Side-chain edits at an antibody interface with ribosomal protein bL20

The site on large ribosomal subunit protein bL20 from Campylobacter curvus posed a problem of mixed chemistry. Leucine and isoleucine side chains lay among acidic and basic ones, across helices and a connecting loop, so an antibody Fv had to cover nonpolar surface while accommodating charges of both signs. All structures and outcomes described here came from computational prediction rather than measurement, and real binding may differ.

Target sequence: MARVKTGVVRRRRHKKVLKLARGFFSARHKHFRKAKEQLERSLVYAYRDRRQKKRDFRRLWIVRINAACRLNDLSYSRFMNGLKKANIELDRKILADLAMNDAKAFAALAKQAKDALK

Starting Fv: VH: QVQLVQSGAEVKKPGSSVKVSCKASGGSFNKYSISWVRQAPGQGLEYLGWILNLLGYTKYNEKFKGRVTITADKSTSTAYMELSSLRSEDTAVYYCARSEGIRDILADIFAYWGQGTMVTVSS VL: DVVMTQSPLSLPVTLGQPASISCRSSQSLLDSDGITYLYWFQQRPGQSPRRLIYKVSNRSSGVPDRFSGSGSGTDFTLKISRVEAEDVGVYYCMQNDLDTATFGQGTKLEIK

Folding the sequences together gives this model.
């Protein structure tokens, strides 16, 4: 019975994830697996902040970047300031994509930001 | 003054590879992205892929199924596009295009274009 | 895949008259940041393409005021208020997202 109970909970979570991902970038619908991974990471961080409030999809990039910054011992604000001081002016979309898809490249940017803040 | 100068025309056999160069001048190479597009004779434009010069980070059109490789060399301010396993339908003019900057990565692309490189694939 | 469909594919225009080219996408082009990444390019005979319009309605540097872009969602239009001889060529719309870009089939503008 516990395994059946767990299976039902997993199905409900999977349906909820798919439902919440439905509103993301229409052009990216065909990349379901990638969208699912991005949504799952975003939902872990955004869910805690937005449980009681309406979702703001425009902020998902910042949630993704902030999570990657924390893994590299930086706040979002310090990361962005460090990049500005290093004369590295990348938009938040590409930074968020790196945070999700290339942790090594993101860590290299975080190091440059840290070095520029010293 | 922004200039993109591409390598010269090439004639290739089916099954071989071609590597087209795109030398950028005017500004700091790492402050741009480079996109690649092709145009078959009498046909429209087709996107191949894109590179963020600063990081070597790339995106590719899935249609090419890993046949395209885009690289960048900061020391020579040159981007490269390599297309492997060539077929006759790959006969086209290949263009590189440079972004205005990288602050608005989606909006800045295709601001300046190279002169084109004719690649002919025939037996 | 986002499919971009242009109409008409051939556009004969009398010199000095207006021209209008339609572009329709298979999906909404409104990105999650509230911005629509829709572009227009001009390719004169024997030349490389040239960007005319970015983000639906913004003219690139050096593009004359007679060119204007408009639209939203899935329907977009490039207008030339008064066609000049140098406007002969093929016009392409394009959408761009972070993963790829797709072009329309092109509209060949000719002076009749």
């Amino acid at each position: 019975m516990a395994r059946v109970k767990t299976g039902v909970v997993r199905r409900r979570r999977h349906k909820k994830v798919l439902k919440l991902a439905r509103g993301f970038f229409s052009a990216r619908h065909k990349h379901f697996r990638k969208a699912k991974e991005q949504l799952e990471r975003s939902l872990v961080y955004a869910y805690r902040d937005r449980r009681q409030k309406k979702r703001d999809f425009r902020r998902l990039w910042i949630v993704r970047i902030n999570a990657a910054c924390r893994l590299n011992d930086l706040s979002y604000s310090r990361f962005m300031n460090g990049l500005k001081k290093a004369n590295i002016e990348l938009d938040r979309k590409i930074l968020a994509d790196l945070a999700m898809n290339d942790a090594k490249a993101f860590a290299a940017l975080a190091k440059q930001a840290k070095d520029a803040l010293k | 003054q922004v200039q993109l100068v591409q390598s010269g025309a090439e004639v290739k056999k089916p099954g071989s590879s071609v590597k087209v160069s795109c030398k950028a001048s005017g500004g700091s190479f790492n402050k741009y992205s480079i996109s690649w597009v092709r145009q078959a004779p009498g046909q429209g434009l087709e996107y191949l892929g894109w590179i963020l010069n600063l990081l070597g980070y790339t995106k590719y059109n899935e249609k090419f199924k890993g046949r395209v490789t885009i690289t960048a060399d900061k020391s020579t301010s040159t981007a490269y596009m390599e297309l492997s396993s060539l077929r006759s339908e790959d006969t086209a003019v290949y263009y590189c295009a440079r972004s205005e900057g990288i602050r608005d990565i989606l909006a800045d692309i295709f601001a300046y274009w190279g002169q084109g490189t004719m690649v002919t694939v025939s037996s | 895949d986002v499919v971009m469909t242009q109409s008409p594919l051939s556009l004969p225009v009398t010199l000095g008259q207006p021209a209008s080219i339609s572009c329709r996408s298979s999906q909404s082009l409104l990105d999650s940041d509230g911005i629509t990444y829709l572009y227009w390019f001009q390719q004169r005979p024997g030349q490389s393409p040239r960007r005319l319009i970015y983000k639906v309605s913004n003219r690139s540097s050096g593009v004359p005021d007679r060119f204007s872009g408009s639209g939203s969602g899935t329907d977009f239009t490039l207008k030339i208020s008064r066609v000049e001889a140098e406007d002969v060529g093929v016009y392409y719309c394009m959408q761009n997202d972070l993963d790829t870009a797709t072009f329309g089939q092109g509209t060949k503008l000719e002076i009749k």

Residues were numbered sequentially along each chain, and those labelled heavy or light belong to the binder. In the starting model, heavy Leu52, Leu54, Leu55 and Tyr57 of CDR-H2 covered a patch formed by target Ile88, Leu90, Ile94, Leu98 and Leu109. CDR-H3 followed the target loop from Glu89 to Asp91, and light Asp31 and Asp33 paired with target Lys93. Each design was made from, and compared with, the best one so far, called the template.

Against the starting template, light L98I likely lost on binding by a wide margin. The CDR-L3 leucine had rested against target Asp97, and with isoleucine the complex could not be modelled reliably. Branching closer to the backbone may have suited this loop poorly, although no dependable structure was available to show it.

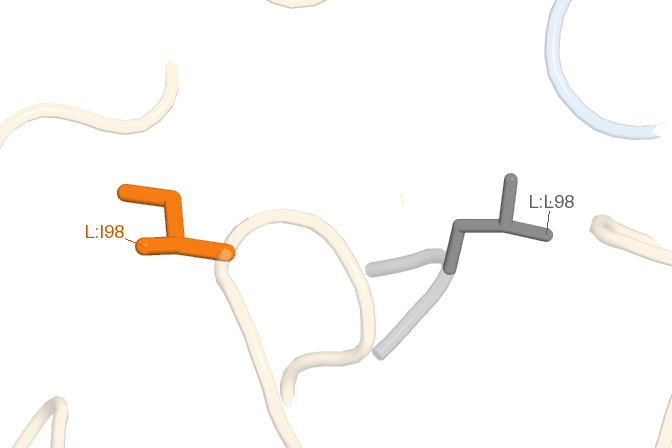
Light L98I is shown with the old binder laid onto the new pose, the old side chain gray and the new one orange; target residues, blue in these close-ups, were too distant to draw here. In every panel, a dashed line is a polar contact in that particular model; the text goes by what most predictions agree on, which may be fewer bonds.

Introducing heavy L55F was predicted to lower binding sharply. The leucine had fitted against target Leu98 and Leu109, whereas the phenylalanine design had no well-defined placement. A plausible reading was that this nonpolar patch accepted an aliphatic side chain but lacked room for a rigid ring.

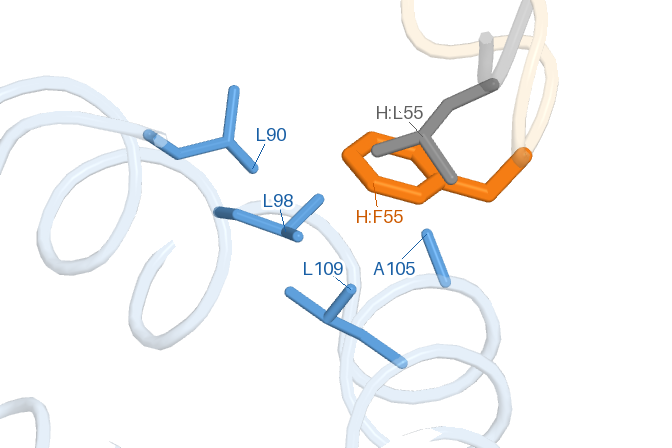
Heavy L55F is shown with target Leu90, Leu98, Ala105 and Leu109.

The computed effect of light D31F was unfavorable for binding. The edit removed a carboxylate that had formed a salt bridge with target Lys93, and the binding mode became uncertain. The lost charge pairing was a likely cause, though the added bulk could also have contributed.

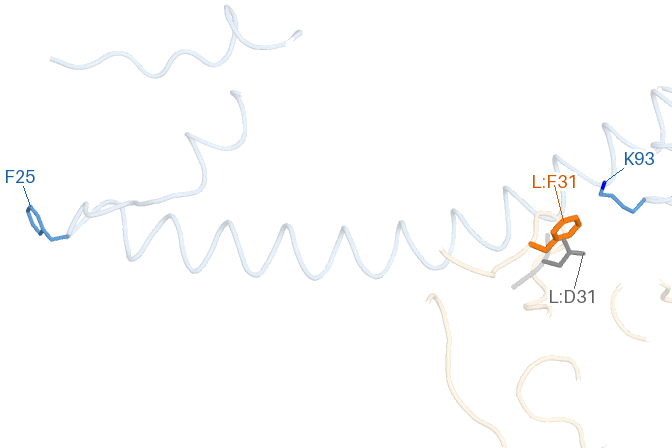
Light D31F is shown with target Phe25 and Lys93.

Heavy Y57N/R103H with light S28Q/D33W was expected to weaken binding greatly. Heavy Tyr57 had lain against target Ile94, Leu98 and Asp102 and hydrogen-bonded to target Asp97. Heavy Arg103 and light Asp33 had formed salt bridges with target Glu89 and Lys93, respectively, while light Ser28 had no stable partner. No trustworthy pose emerged, and with so much altered at once the loss could not be assigned to any one edit.

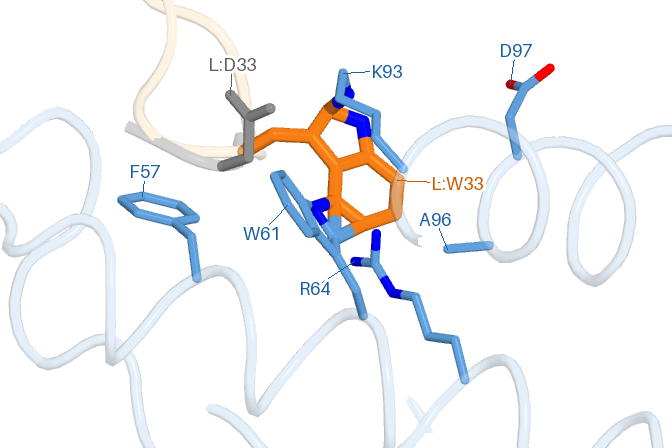
Light D33W is shown with target Phe57, Trp61, Arg64, Lys93, Ala96 and Asp97, with the old binder overlaid on the new pose.

When heavy I102H was assessed, the modelled binder performed about like the template, which was retained. Isoleucine had touched target Leu90, but the more polar histidine found no lasting contact. The pose shifted, and heavy Arg103 lost its salt bridge to target Glu89. The contacts did not explain why these losses cost so little.

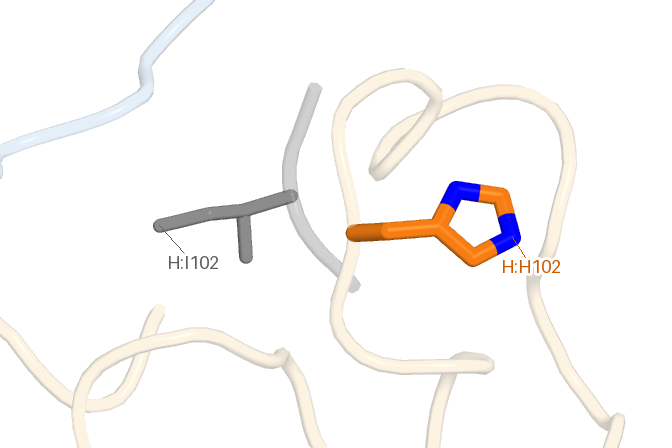
Heavy I102H is shown with the old binder overlaid on the new pose and no target residue near enough to draw.

In silico, the affinity of the heavy I102L design improved over the template. Leucine kept the contact with target Leu90 and, in a shifted pose, added a hydrogen bond between its backbone and that of target Asp91. Light Leu98 also came against target Lys93. Since the two isomers are similarly hydrophobic, the gain probably arose from shape, with leucine letting CDR-H3 settle differently along the target loop. This design became the template.

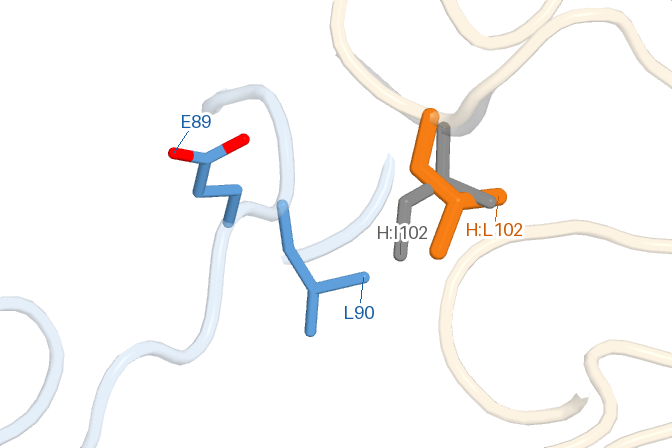
Heavy I102L is shown with target Glu89 and Leu90, with the old binder overlaid on the new pose.

Against the new template, heavy D104N likely tied on binding and was not adopted. The aspartate had sat near the like charge of target Asp91, which the neutral asparagine only grazed. Any relief of repulsion may have been offset elsewhere, as the losses included the salt bridge from heavy Arg103 to target Glu89 and the backbone hydrogen bond from heavy Ile105 to target Asp91.

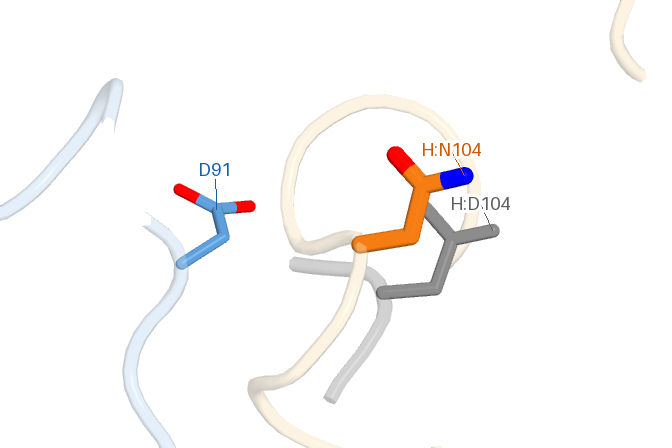
Heavy D104N is shown with target Asp91.

Introducing heavy R103K/D104N/D108N with light D97S was predicted to raise binding. Heavy Lys103 lay against target Glu89 without the former salt bridge, and heavy Asn104 replaced a like-charge approach with a backbone hydrogen bond to target Asp91. The other two positions made no consistent target contact before or after. Heavy Lys31 gained a hydrogen bond to the backbone of target Asn87 and heavy Leu102 reached target Ile88, while heavy Ile105 let go of target Asp91. Removing three carboxylates may have eased the approach to this acidic stretch, but D104N alone had tied, and no single edit could be credited. All four were carried forward.

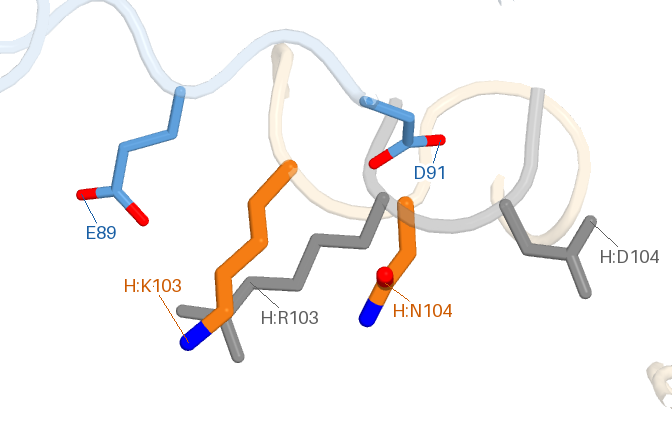
Heavy R103K/D104N is shown with target Glu89 and Asp91.

The computed effect of the reversion heavy K103R was neutral for binding. Arginine restored the salt bridge with target Glu89, and heavy Tyr57 gained hydrogen bonds to target Asn101 and the backbone of target Asp97. These additions brought no clear benefit, suggesting that either long basic side chain served at this position. Lysine stayed in the template.

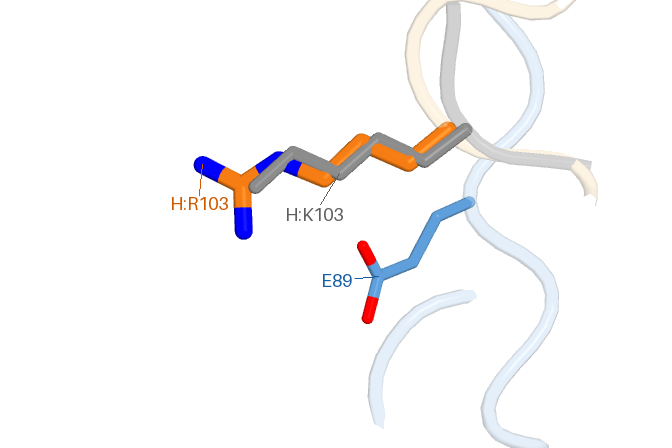
Heavy K103R is shown with target Glu89.

Heavy N30S was expected to leave binding essentially unchanged. Neither small polar residue engaged the target steadily from this CDR-H1 position, which was consistent with the tie. Some packing appeared elsewhere, including heavy Leu55 against target Ala105, but the edit was not kept.

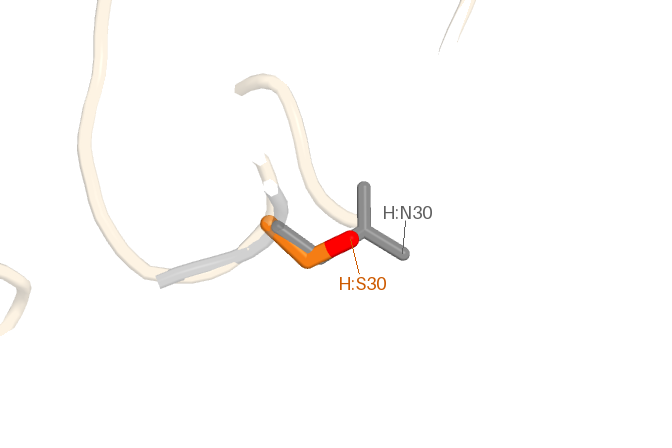
Heavy N30S is shown with no target residue near enough to draw.

With heavy K31F and light L30Y, the modelled binder performed much like the template. Heavy Lys31 had hydrogen-bonded to the backbone of target Ala86 and Asn87, and phenylalanine instead leaned on that asparagine. Light Tyr30 made fuller contact with target Arg50 than leucine had, while packing of heavy Tyr57 on target Asp97 and heavy Ile105 on target Ile94 was lost. The exchanges may have balanced, and neither edit was retained.

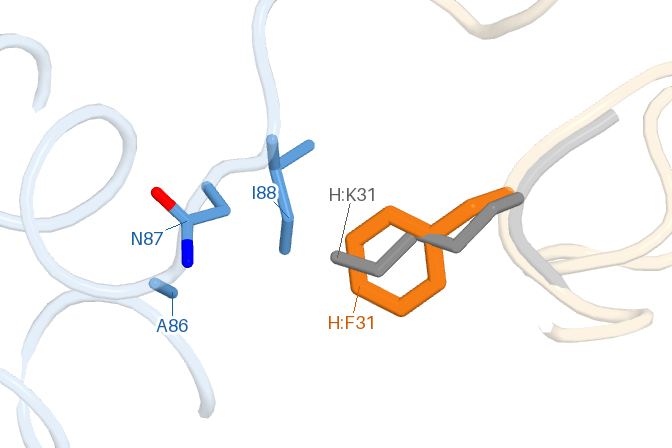
Heavy K31F is shown with target Ala86, Asn87 and Ile88.

In silico, the affinity of the heavy L52I design was on par with the template. Leucine had rested on target Leu90, whereas isoleucine only brushed target Ile94, and heavy Leu102 drew away from target Ile88. This position appeared to tolerate either aliphatic shape despite the looser packing, and leucine remained.

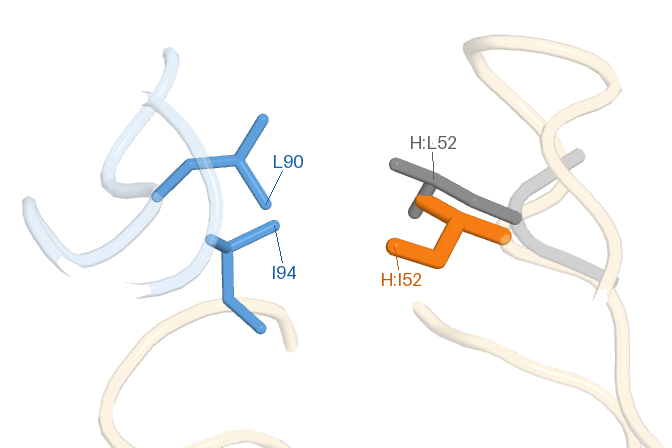
Heavy L52I is shown with target Leu90 and Ile94.

Light D31E likely tied with the template on binding and was not carried forward. The longer glutamate preserved the salt bridge to target Lys93, with some rearrangement of heavy-chain contacts around target Asp91 and Ile94. Taken with the earlier phenylalanine result, this suggested that negative charge mattered more here than exact side-chain length.

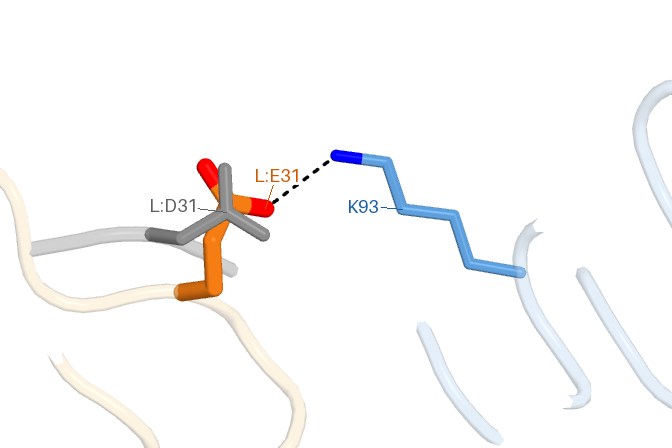
Light D31E is shown with target Lys93.

Introducing light D33Y was predicted to lower binding. Tyrosine kept the contact that aspartate had made with target Trp61 and added hydrogen bonds to target Arg58 and Arg92. However, neighboring light Asp31 lost its salt bridge to target Lys93, and heavy Asn104 lost its backbone bond to target Asp91. The ring's new contacts apparently did not compensate for disturbing the acidic surroundings of the target lysine.

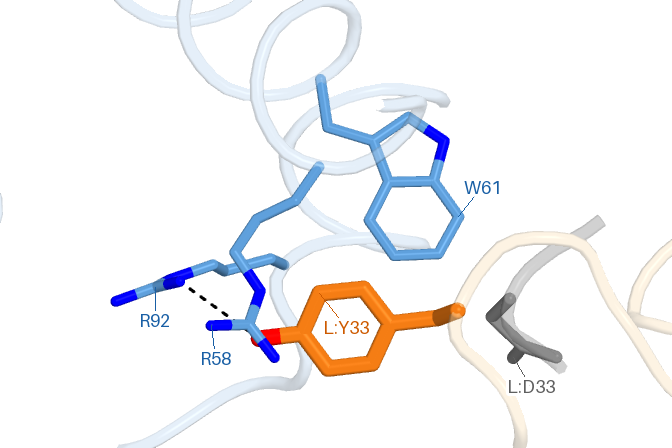
Light D33Y is shown with target Arg58, Trp61 and Arg92.

For heavy K103Y, the computed effect on binding was unfavorable. Lysine had lain along target Glu89, whereas tyrosine met it through a hydrogen bond between the backbones, and heavy Leu102 lost its contact with target Ile88. Because lysine and arginine had performed alike, the result pointed to a preference for a flexible, positive side chain beside this acidic loop.

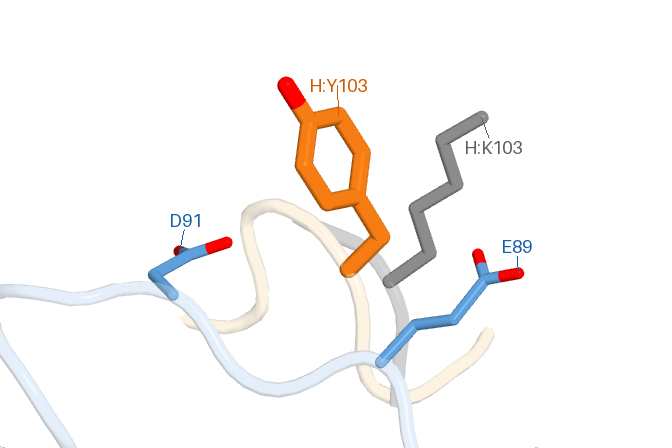
Heavy K103Y is shown with target Glu89 and Asp91.

Heavy I109A with light T100G was expected to strengthen binding. Neither position, in CDR-H3 and CDR-L3 respectively, held a steady contact with the target before or after. Elsewhere, light Tyr37 gained a hydrogen bond to target Lys93 and heavy Tyr57 came against target Asn101, while heavy Asn104 gave up its backbone bond to target Asp91. The smaller side chains may have acted indirectly by giving the loops room to adjust, although their contributions were not separated. Both edits entered the template.

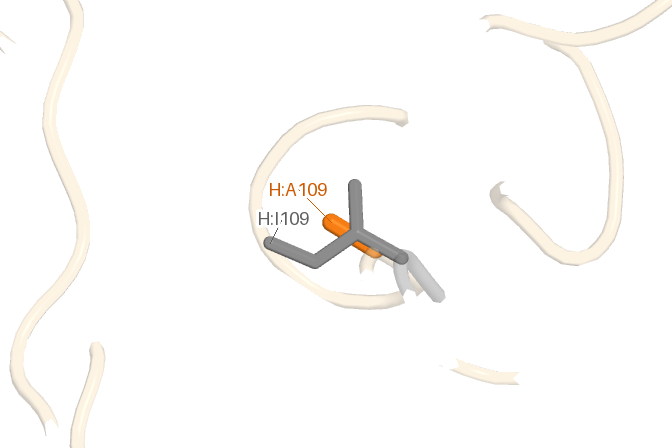
Heavy I109A is shown with no target residue near enough to draw.

When heavy Y57T with light G34W was assessed, the modelled binder slightly underperformed that template. Threonine still touched target Leu98 and hydrogen-bonded to target Asp102, but lacked the tyrosine's bond to target Asp97 and its packing on target Asn101. Light Gly34 had scarcely reached target Lys54, whereas tryptophan spread over target Asp49, Arg50, Lys53 and Lys54. Light Tyr37 also lost its bond to target Lys93. A gain at one position could have masked a loss at the other, and neither edit was kept.

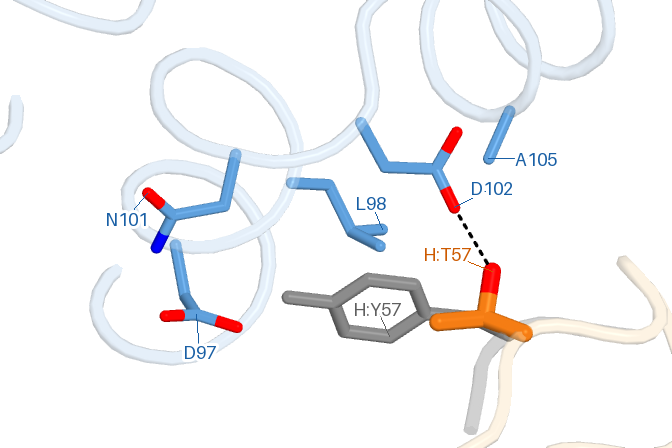
Heavy Y57T is shown with target Asp97, Leu98, Asn101, Asp102 and Ala105.

In silico, the affinity of the design with heavy N30S/L102N/K103Y and light N96S declined steeply relative to the template. Heavy Leu102 had covered target Ile88 and Leu90, but asparagine made no stable contact, and heavy Tyr103 lay across target Ile88, Glu89 and Leu90 instead. Neither new serine engaged the target, and light Asp33 lost its salt bridge to target Lys93. K103Y had been unfavorable alone and N30S neutral on an earlier template. Losing the leucine plausibly added to the damage, but that edit was not isolated.

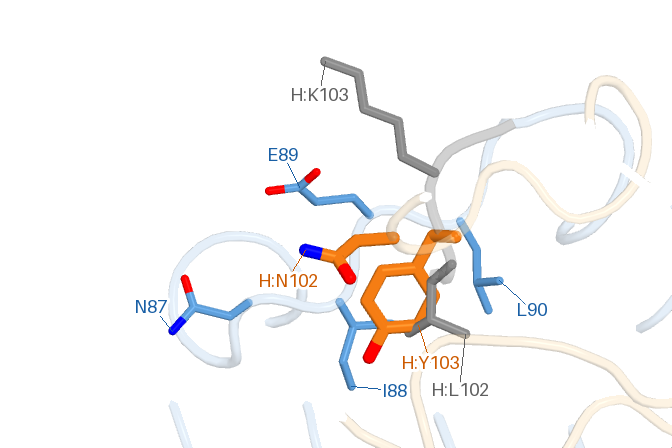
Heavy L102N/K103Y is shown with target Asn87, Ile88, Glu89 and Leu90.

The best design overall carried heavy I102L/R103K/D104N/D108N/I109A and light D97S/T100G. It was predicted to bind far better than the starting Fv, and its interface was modelled with confidence.

Final Fv: VH: QVQLVQSGAEVKKPGSSVKVSCKASGGSFNKYSISWVRQAPGQGLEYLGWILNLLGYTKYNEKFKGRVTITADKSTSTAYMELSSLRSEDTAVYYCARSEGLKNILANAFAYWGQGTMVTVSS VL: DVVMTQSPLSLPVTLGQPASISCRSSQSLLDSDGITYLYWFQQRPGQSPRRLIYKVSNRSSGVPDRFSGSGSGTDFTLKISRVEAEDVGVYYCMQNSLDGATFGQGTKLEIK

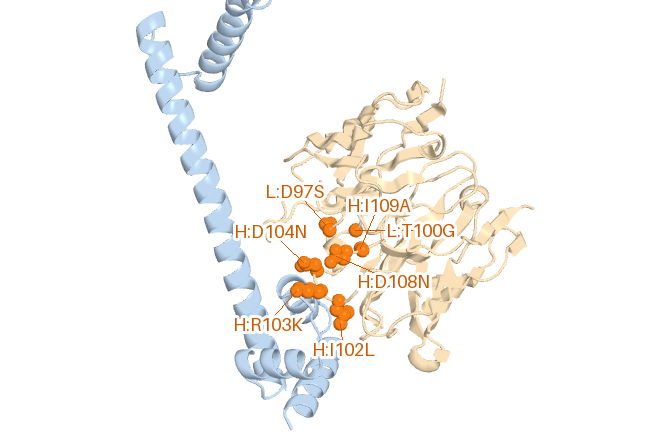
The whole final complex is shown with the target pale blue, the binder pale orange and the side chains that differ from the start as orange spheres.

Taken together, the predictions favored aliphatic side chains over the target's nonpolar patch, particularly leucine at heavy 55 against target Leu98 and Leu109, and leucine at heavy 102 against target Ile88 and Leu90. Heavy Leu52, Leu54, Ile105 and Leu106 completed this cover, with isoleucine tolerated at heavy 52. Around the patch, the favored chemistry was complementary and polar. Target Lys93 was met by an acid of either length at light 31, aspartate at light 33 and light Tyr37. Target Glu89 was met by lysine or arginine at heavy 103, and target Asp97 by heavy Tyr57 and Lys59. Fewer acids in CDR-H3 and CDR-L3, and small residues at heavy 109 and light 100, were favored as groups of edits.

The predictions argued against the aromatic replacements tried at heavy 55, heavy 103, light 31 and light 33, and against isoleucine at light 98. Extra contacts alone did not reliably improve predicted binding, and the favored designs kept leucines on the nonpolar patch while preserving the acidic partners of target Lys93.